Engineer: The surface this nanobody covers is a set of strands and an adjoining lysine-rich loop on a DUF1573 domain-containing protein from Bacteroidales.

The target is: MRIIKVIFGFSILLTFSCGSKSTTTAEQVLDSTRFAELTYIDDFFDAGTVHSGEQVKHSFRFRNTGNAPLVVKDIIPSCGCTKVEVSKKILKPNEEAYIDVIFDSKGWYGSQYKAVTLRTNGVIREKSVTLKVNVIP

The starting nanobody is: QGQLVESGGGLVQPGGSLRLSCADAGDNFGSYIMAWYRQAPGKERELVARISTIGVTNYADFVKGRFTISRDNAKSTLYLQMNSLKPEDTAMYYCARDNVDSIEDDYWGQGTRVTVSA

Backbone model:
């Protein structure tokens, strides 16, 4: 009774996964870890009550909380009654800037909510702030 | 080259007042967002007040209504009215133009010294 143990010389084609930890994976991780992030310090302001015809002024603060430059591509007011300006269009990491807003209340009455949207290269491409004001005669 | 020249600094007692001026010898003053910064010895430069091209103003929290920023575009001049001065306000005060479209730092003047001491 001959037991032939044929040890199959397993020619394990060991495809070593060492290539799976390649420069490509590190480059992809580096690319995915480079981002701009728009963060508002304040995104809502209640200006209280004004008489129609008064100008309402406020500055909203924002910061680049990412690790790559934040680029402000557009500033979009919700109506032509709102004059807007940003203090910087390109922010280094941790740099702060302002959205300057003037609402002209002439011809408006009641509770008004005026939004201003920044369009950026941030993770969330569009983010808004809101100015609230109650306009009386 | 466009230069910002600060003036109006000096020695004043606590509770006193000063009016700082910044003359812009360059073009197009009305198109710039303007600011006052200060730097005390051993400290980082910090914002005091800013004024936008559309007339919106902001103040650092430590101002607490004591200072007023203003501009006269016809004279190409920025102002800082400083009231109720405290020893903590002792610093070099700098006029600056914001560089809205660039990652580069703001354009600065040479500064004017304010000393608040008894």
């Amino acid at each position: 009774m001959r037991i032939i143990k044929v040890i199959f010389g397993f020619s394990i084609l060991l495809t070593f996964s060492c290539g799976s930890k390649s420069t490509t994976t590190a480059e992809q991780v580096l690319d995915s870890t480079r981002f701009a992030e728009l963060t508002y310090i304040d995104d809502f302001f209640d200006a209280g009550t004004v008489h129609s015809g008064e100008q309402v002024k406020h500055s909203f603060r924002f910061r680049n909380t990412g690790n790559a430059p934040l680029v402000v591509k557009d500033i979009i007011p919700s109506c032509g009654c709102t004059k807007v300006e940003v203090s910087k269009k390109i922010l280094k990491p941790n740099e702060e800037a302002y959205i300057d807003v003037i609402f002209d209340s002439k011809g408006w009455y009641g509770s008004q909510y005026k939004a201003v949207t920044l369009r950026t290269n941030g993770v969330i491409r569009e983010k808004s702030v809101t100015l609230k004001v109650n306009v009386i005669p | 080259q466009g230069q910002l020249v600060e003036s109006g600094g000096g020695l004043v007692q606590p509770g006193g007042s000063l009016r700082l001026s910044c003359a812009d010898a360059g073009d197009n003053f009305g198109s710039y967002i303007m600011a006052w910064y200060r730097q005390a010895p051993g400290k980082e430069r910090e914002l005091v007040a800013r004024i936008s091209t559309i007339g919106v103003t902001n103040y650092a929290d430590f101002v607490k209504g004591r200072f007023t920023i203003s501009r006269d575009n016809a004279k190409s001049t920025l102002y800082l009215q400083m009231n109720s001065l405290k020893p903590e306000d002792t610093a070099m005060y700098y006029c600056a133009r914001d560089n809205v479209d660039s990652i580069e730092d703001d354009y600065w003047g040479q500064g004017t010294r304010v000393t608040v001491s008894a």

Numbering runs sequentially along each chain, not by an antibody scheme. How do they meet?

Analyst: Every structure and binding outcome here is computed, not measured. The binder's CDR2 lies across the strands, around target Glu85, Tyr98, Asp100 and Ile102. Its CDR3 follows the target from Ser87 to Lys92.

Engineer: Each step edits the working design, our best binder so far. Ser52 rests against target Asp100, and Val56 against target Asp100 and Ile102. Assume p.Ser52Arg and p.Val56Ile are introduced. Is binding predicted to drop?

Analyst: Yes, sharply, and no reliable pose emerges. Both side chains grow, so crowding near target Asp100 is plausible.

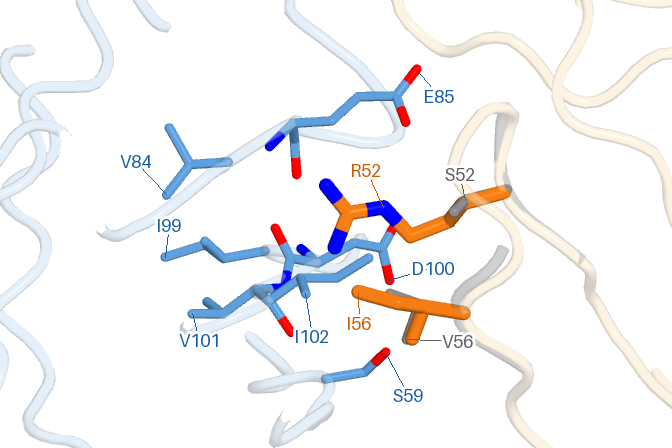
Binder edits p.Ser52Arg and p.Val56Ile are overlaid on the earlier pose near target Asp100 and Ile102, with old side chains gray, new ones orange and target residues blue. Each close-up shows one of several predicted models, with close polar atoms joined by dashes; a bond that most other predictions lack is treated as absent in the text.

Engineer: Binder Arg50 lies against target Tyr98 and forms a salt bridge with target Asp100. Would p.Arg50Val, with p.Val56His at that same patch, help or hurt?

Analyst: Hurt badly, by prediction, leaving the binder's placement uncertain. Valine lacks arginine's reach and charge, though the histidine may share the blame.

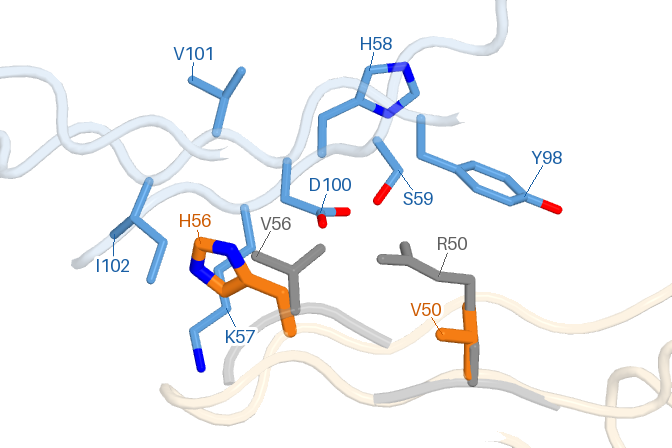
Edits p.Arg50Val and p.Val56His are overlaid on the earlier pose near target Tyr98, Asp100 and Ile102.

Engineer: Binder Glu104 only grazes target Lys88. So if I introduce p.Glu104Tyr, plus p.Val56Tyr beside target Ile102, does binding go down?

Analyst: Yes, predicted binding drops steeply, with no dependable complex. Tyrosine may be too bulky at 56, but neither edit is tested alone.

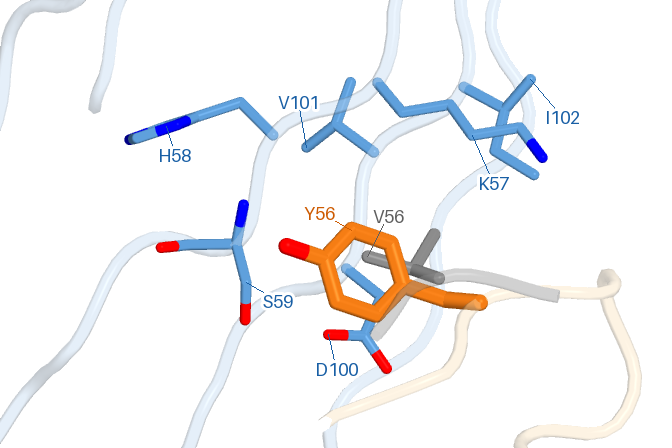
Edit p.Val56Tyr is shown near target Lys57, Asp100 and Ile102.

Engineer: Binder Thr53 touches and hydrogen-bonds to target Glu85, while binder Thr57 has no steady contact. Would a variant with p.Thr53Arg and p.Thr57Ile outcompete the working design?

Analyst: Plausibly it would: predicted binding improves, and both edits carry forward. Arg53 lies against target Glu85 with a salt bridge and a backbone hydrogen bond. Target Lys88 gains a backbone hydrogen bond with binder Ser102 but loses its salt bridge to binder Asp106. A longer side chain may suit position 53, though the credit can't be divided.

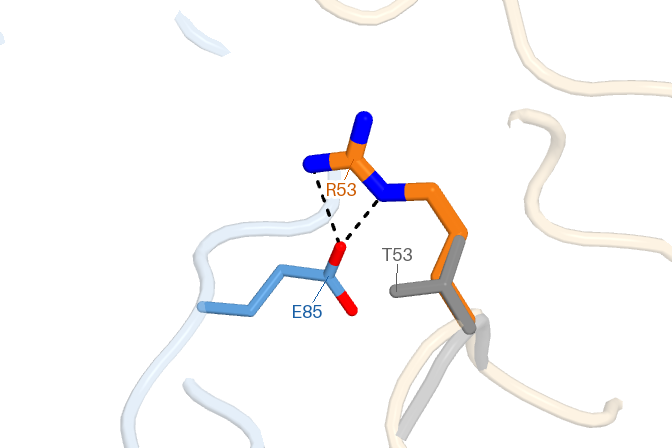
Edit p.Thr53Arg is shown beside target Glu85.

Engineer: Back to the binder residues around target Asp100. Would the conservative pair p.Arg50Lys and p.Val56Ile disrupt binding?

Analyst: Yes, the predicted disruption is severe, and the binder finds no convincing position. Lysine keeps the charge and isoleucine the hydrophobicity, which suggests that exact shape matters at one or both sites.

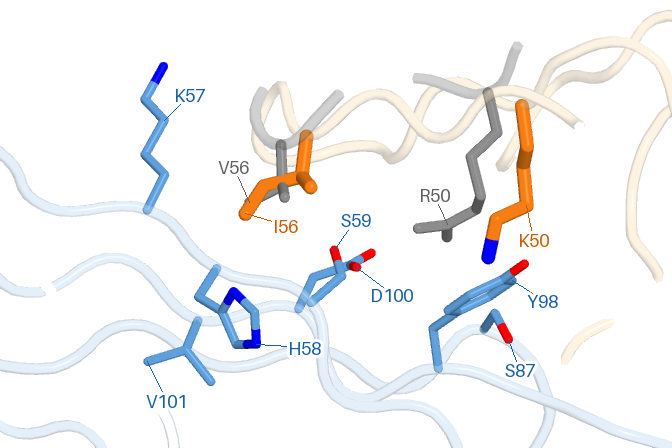
Edits p.Arg50Lys and p.Val56Ile appear near target Ser59, Tyr98 and Asp100.

Engineer: Binder Ile33 touches target Glu85 and Ser87. Binder Ile54 nestles among target Lys83, Val84, Glu85, Asp100 and Ile102, and binder Asp101 pairs with target Lys89. Can p.Ile33Leu, p.Ile54Arg and p.Asp101Leu be regarded as beneficial?

Analyst: No, they are predicted to be very detrimental, with no trustworthy pose. Forcing a charge into a snug site and removing a salt bridge could each contribute.

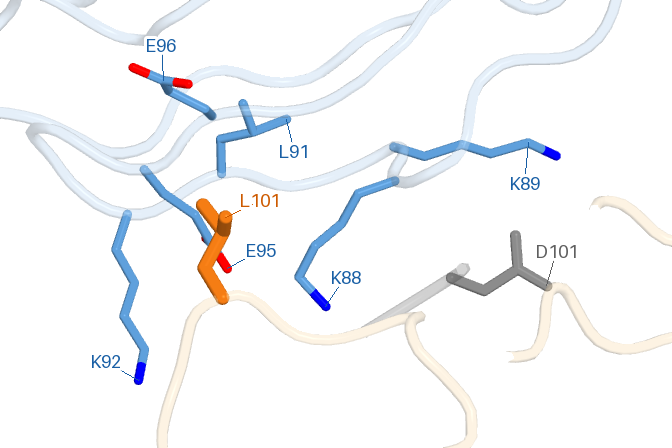
Edit p.Asp101Leu is overlaid on the earlier pose near target Lys88, Lys89 and Lys92.

Engineer: Phe29, in CDR1, makes no lasting target contact. Assume p.Phe29Val is introduced. Is binding predicted to drop?

Analyst: No, it's predicted to rise, and the edit is kept. Valine makes no steady contact either, so the contacts don't explain the gain.

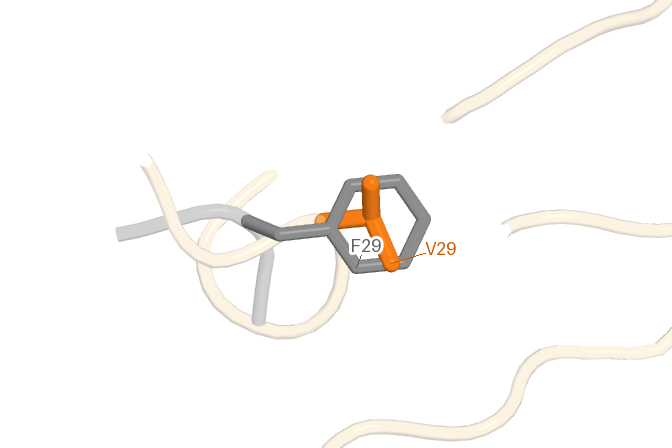
Edit p.Phe29Val is shown with no target residue close enough to draw.

Engineer: Binder Asn99 has a backbone hydrogen bond with target Lys88. Binder Val100 lies along target Ser87 to Lys89, bonding backbone to backbone with the last. Would p.Asn99Glu and p.Val100Asp, with p.Arg50Met opposite target Asp100, help or hurt?

Analyst: Hurt greatly, in the prediction, and no clear binding mode remains. Acids might seem suited to these lysines, but losing valine's nonpolar contact and arginine's salt bridge may outweigh any attraction.

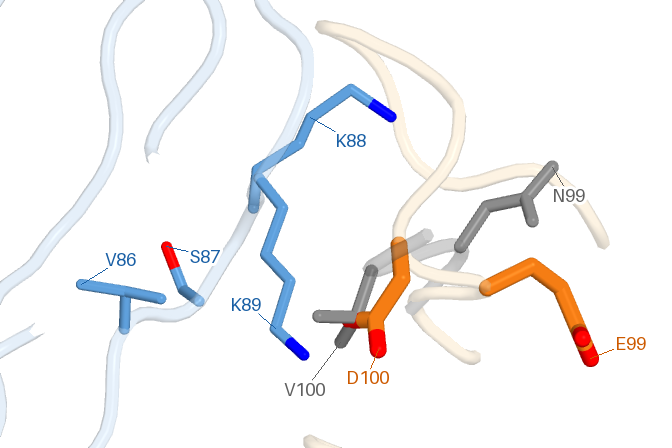
Edits p.Asn99Glu and p.Val100Asp are overlaid on the earlier pose beside target Ser87, Lys88 and Lys89.

Engineer: Binder Glu104 now has a backbone hydrogen bond with target Lys88. So if I introduce p.Glu104Gln, and revisit those other sites with p.Arg50Met and p.Val100Tyr, does binding go down?

Analyst: Yes, it's expected to fall a long way, and the pose is unresolved. Methionine can't pair with target Asp100, and tyrosine may crowd the target loop.

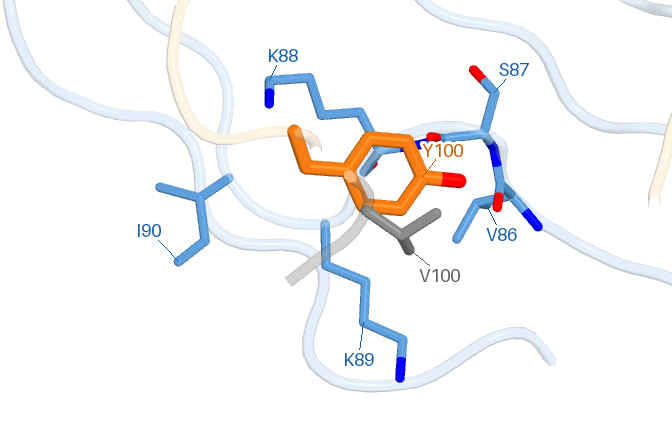
Edit p.Val100Tyr is overlaid on the earlier pose along target Val86 to Ile90.

Engineer: Binder Asp98 just brushes target Ser87. Would the p.Asp98Leu variant outcompete the working design?

Analyst: Plausibly not; they look evenly matched in prediction, so the edit isn't kept. Leu98 has no steady contact. Binder Asn58 gains contact with target Tyr98, while binder Ile33, Ser102 and Ile103 lose links to target Glu85, Lys88 and Pro69, respectively. The acid at 98 seems dispensable.

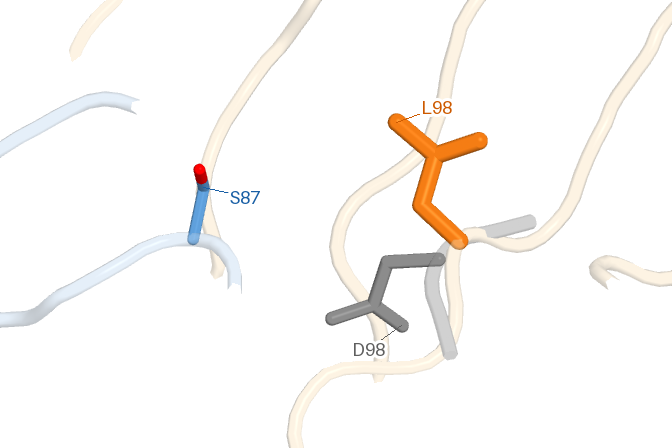
Edit p.Asp98Leu is shown near target Ser87.

Engineer: Binder Arg53 pairs with target Glu85, while binder Asn58 and Asn99 hydrogen-bond to target Ser59 and Lys88, respectively. Would p.Arg53Thr, p.Asn58Lys and p.Asn99Pro disrupt binding?

Analyst: Yes, modelled binding is heavily disrupted, without a credible pose. Proline at 99 may distort the CDR3 backbone, but the other edits also alter contacts.

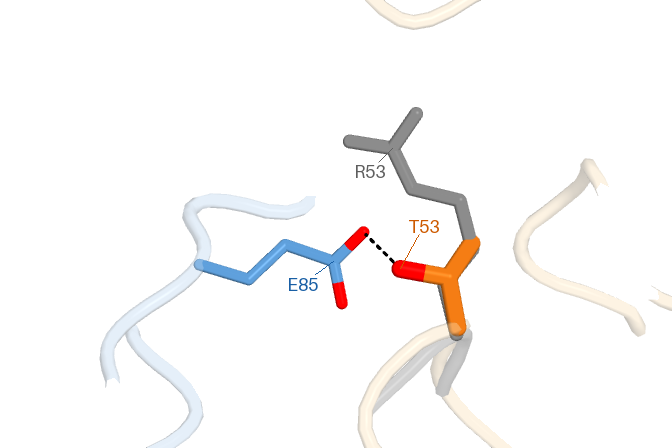
Edit p.Arg53Thr is shown beside target Glu85.

Engineer: Take binder Asn58 again, bonded to target Ser59, along with Asp98 near target Ser87 and Ser102, which has a backbone hydrogen bond with target Lys88. Can p.Asn58Pro, p.Asp98Leu and p.Ser102Thr be regarded as beneficial?

Analyst: Yes, the predicted benefit is large, and all three join the working design. Pro58 rests on target Ser59, which gains a hydrogen bond from binder Arg50. Thr102 keeps the backbone bond, Leu98 only skims target Ser87, and binder Asp105 no longer sits near the like charge of target Glu95. Since p.Asp98Leu alone is neutral, the other edits or the combination probably matter, perhaps by steadying the loops.

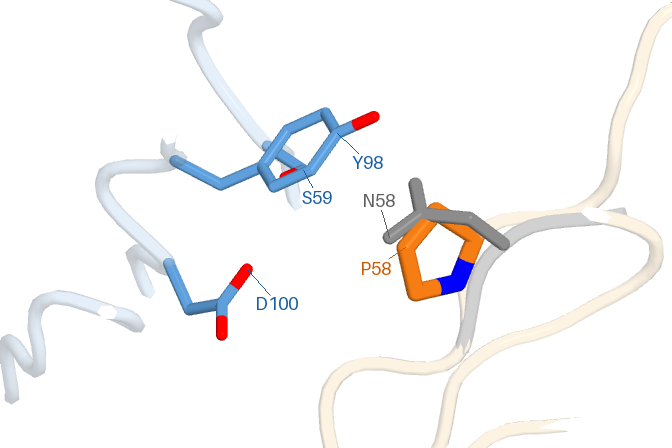
Edit p.Asn58Pro appears near target Ser59, Tyr98 and Asp100.

Engineer: Binder Arg53 still has its salt bridge to target Glu85. Assume p.Arg53Leu is introduced. Is binding predicted to drop?

Analyst: No, it's predicted to stay level, and Arg53 remains. Leucine loses the salt bridge but keeps the close contact and backbone hydrogen bond with target Glu85, suggesting that those count for more than charge.

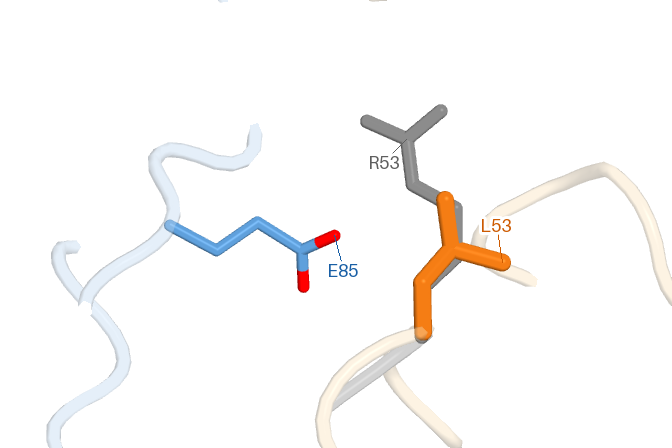
Edit p.Arg53Leu is shown beside target Glu85.

Engineer: Binder Ile103 sits against target Pro69, Ile90 and Lys92. Would p.Ile103Leu help or hurt?

Analyst: Hurt, according to the prediction. Leucine touches the same residues, and binder Val100 gains contact with target Lys88, but binder Thr102 and Glu104 lose their backbone hydrogen bonds with that lysine. Isoleucine's branching near the backbone may hold CDR3 in register.

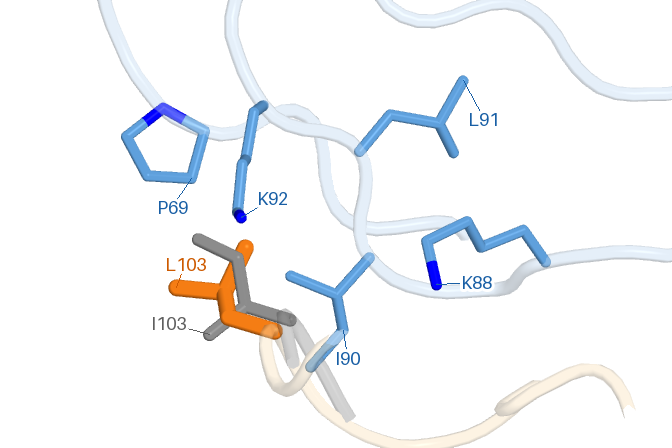
Edit p.Ile103Leu appears among target Pro69, Ile90 and Lys92.

Engineer: Binder Ile33 and Arg53 both lean on target Glu85, and binder Thr102 bonds with target Lys88. So if I introduce p.Ile33Thr, p.Arg53Thr and p.Thr102Ser, does binding go down?

Analyst: Yes, computed binding drops sharply. Thr33 scarcely reaches target Glu85, Thr53 makes only a hydrogen bond to it, and Ser102 merely grazes target Lys88 and Ile90. Binder Asp106 regains its salt bridge with target Lys88, but the smaller side chains probably give up too much packing.

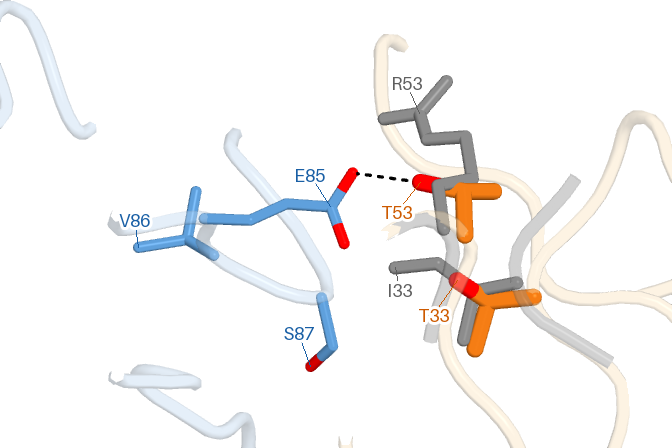
Edits p.Ile33Thr and p.Arg53Thr appear beside target Glu85, Val86 and Ser87.

Engineer: Return to binder Ile103, against target Pro69, Ile90 and Lys92. Would the p.Ile103Phe variant outcompete the working design?

Analyst: No, it's predicted to lose by a wide margin. The ring keeps those neighbours, but binder Glu104 loses its backbone bond with target Lys88, and binder Pro58 lifts off target Ser59. As with leucine, a different shape seems to unsettle contacts elsewhere.

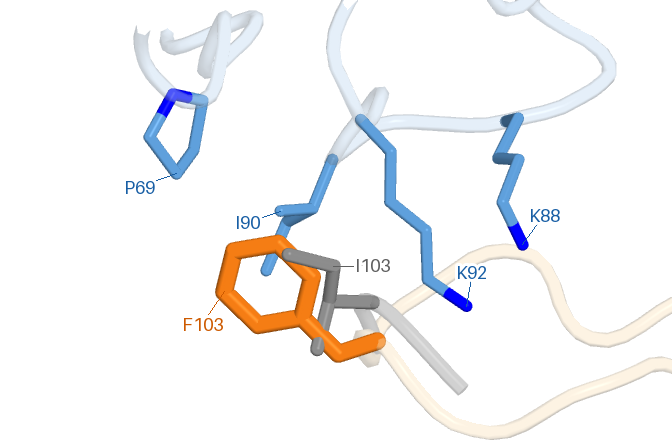
Edit p.Ile103Phe appears among target Pro69, Lys88, Ile90 and Lys92.

Engineer: Binder Thr102 contributes its backbone hydrogen bond with target Lys88. Would p.Thr102Tyr disrupt binding?

Analyst: Yes, predicted binding weakens. Tyrosine keeps that bond, so the contacts leave the loss unexplained.

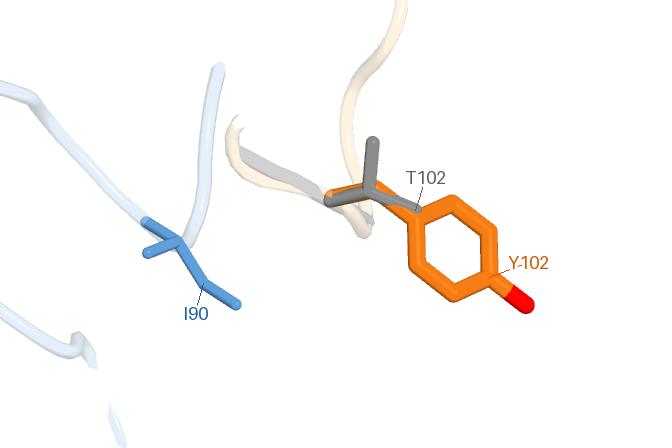
Edit p.Thr102Tyr is shown near target Ile90.

Engineer: Binder Ile33 meets target Glu85 and Ser87, Arg50 engages target Ser59, Tyr98 and Asp100, and Ile103 covers the patch around target Ile90. Can p.Ile33Ser, p.Arg50Ile and p.Ile103Gln be regarded as beneficial?

Analyst: No, the prediction is strongly detrimental, with no settled pose. Two nonpolar side chains turn polar and a salt bridge becomes impossible, which probably weakens several parts of the interface together.

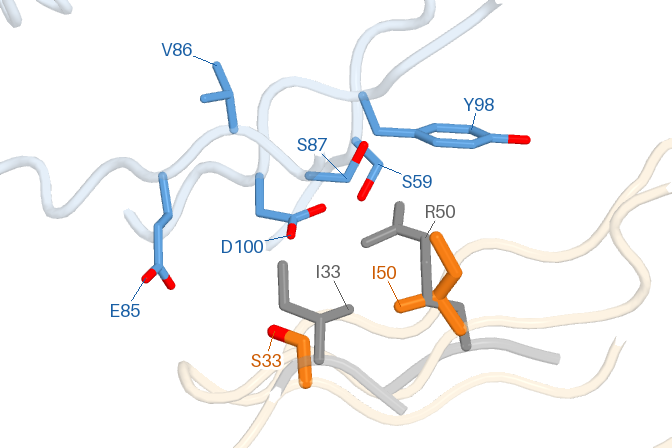
Edits p.Ile33Ser and p.Arg50Ile appear near target Glu85, Ser87, Tyr98 and Asp100.

Engineer: Which design comes out best overall?

Analyst: The one carrying p.Phe29Val, p.Thr53Arg, p.Thr57Ile, p.Asn58Pro, p.Asp98Leu and p.Ser102Thr. It is predicted to bind far better than the start, with a confidently modelled interface.

Its sequence is: QGQLVESGGGLVQPGGSLRLSCADAGDNVGSYIMAWYRQAPGKERELVARISRIGVIPYADFVKGRFTISRDNAKSTLYLQMNSLKPEDTAMYYCARLNVDTIEDDYWGQGTRVTVSA

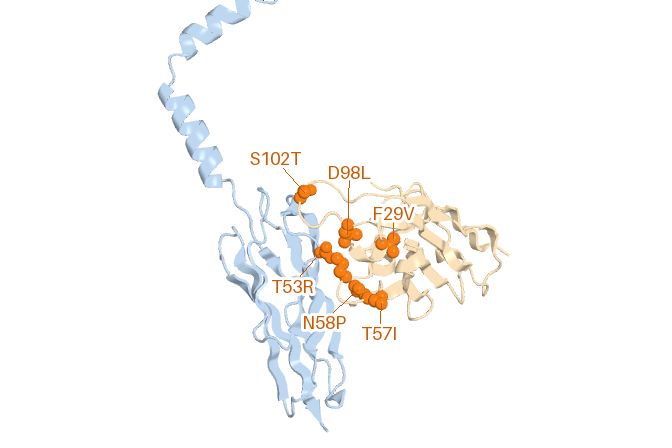
The whole final complex shows the target in pale blue and the binder in pale orange, with side chains that differ from the start as orange spheres.

Engineer: So what does this target want from a binder?

Analyst: On the strands, the predictions favor binder Arg50 reaching target Ser59, Tyr98 and Asp100, with small Ser52 and aliphatic Ile54 and Val56 around target Asp100 and Ile102. They favor substantial side chains against target Glu85: isoleucine at binder 33, and arginine or leucine at 53. Binder Pro58 fits against target Ser59, though its benefit is never isolated, and binder Val29 is preferred to phenylalanine without any steady contact.

In CDR3, they favor backbone hydrogen bonds with target Lys88 and Lys89, compact Val100 and Thr102, and Ile103 against target Pro69 and Ile90. The binder's acidic Asp101 and Asp105 meet target Lys89 and Lys92.

They argue against leucine or phenylalanine at binder 103 and tyrosine at 102. Every variant replacing binder Ile33, Arg50, Val56 or Val100 also fares far worse in prediction, although always alongside other edits. Even conservative swaps deserve caution on this surface.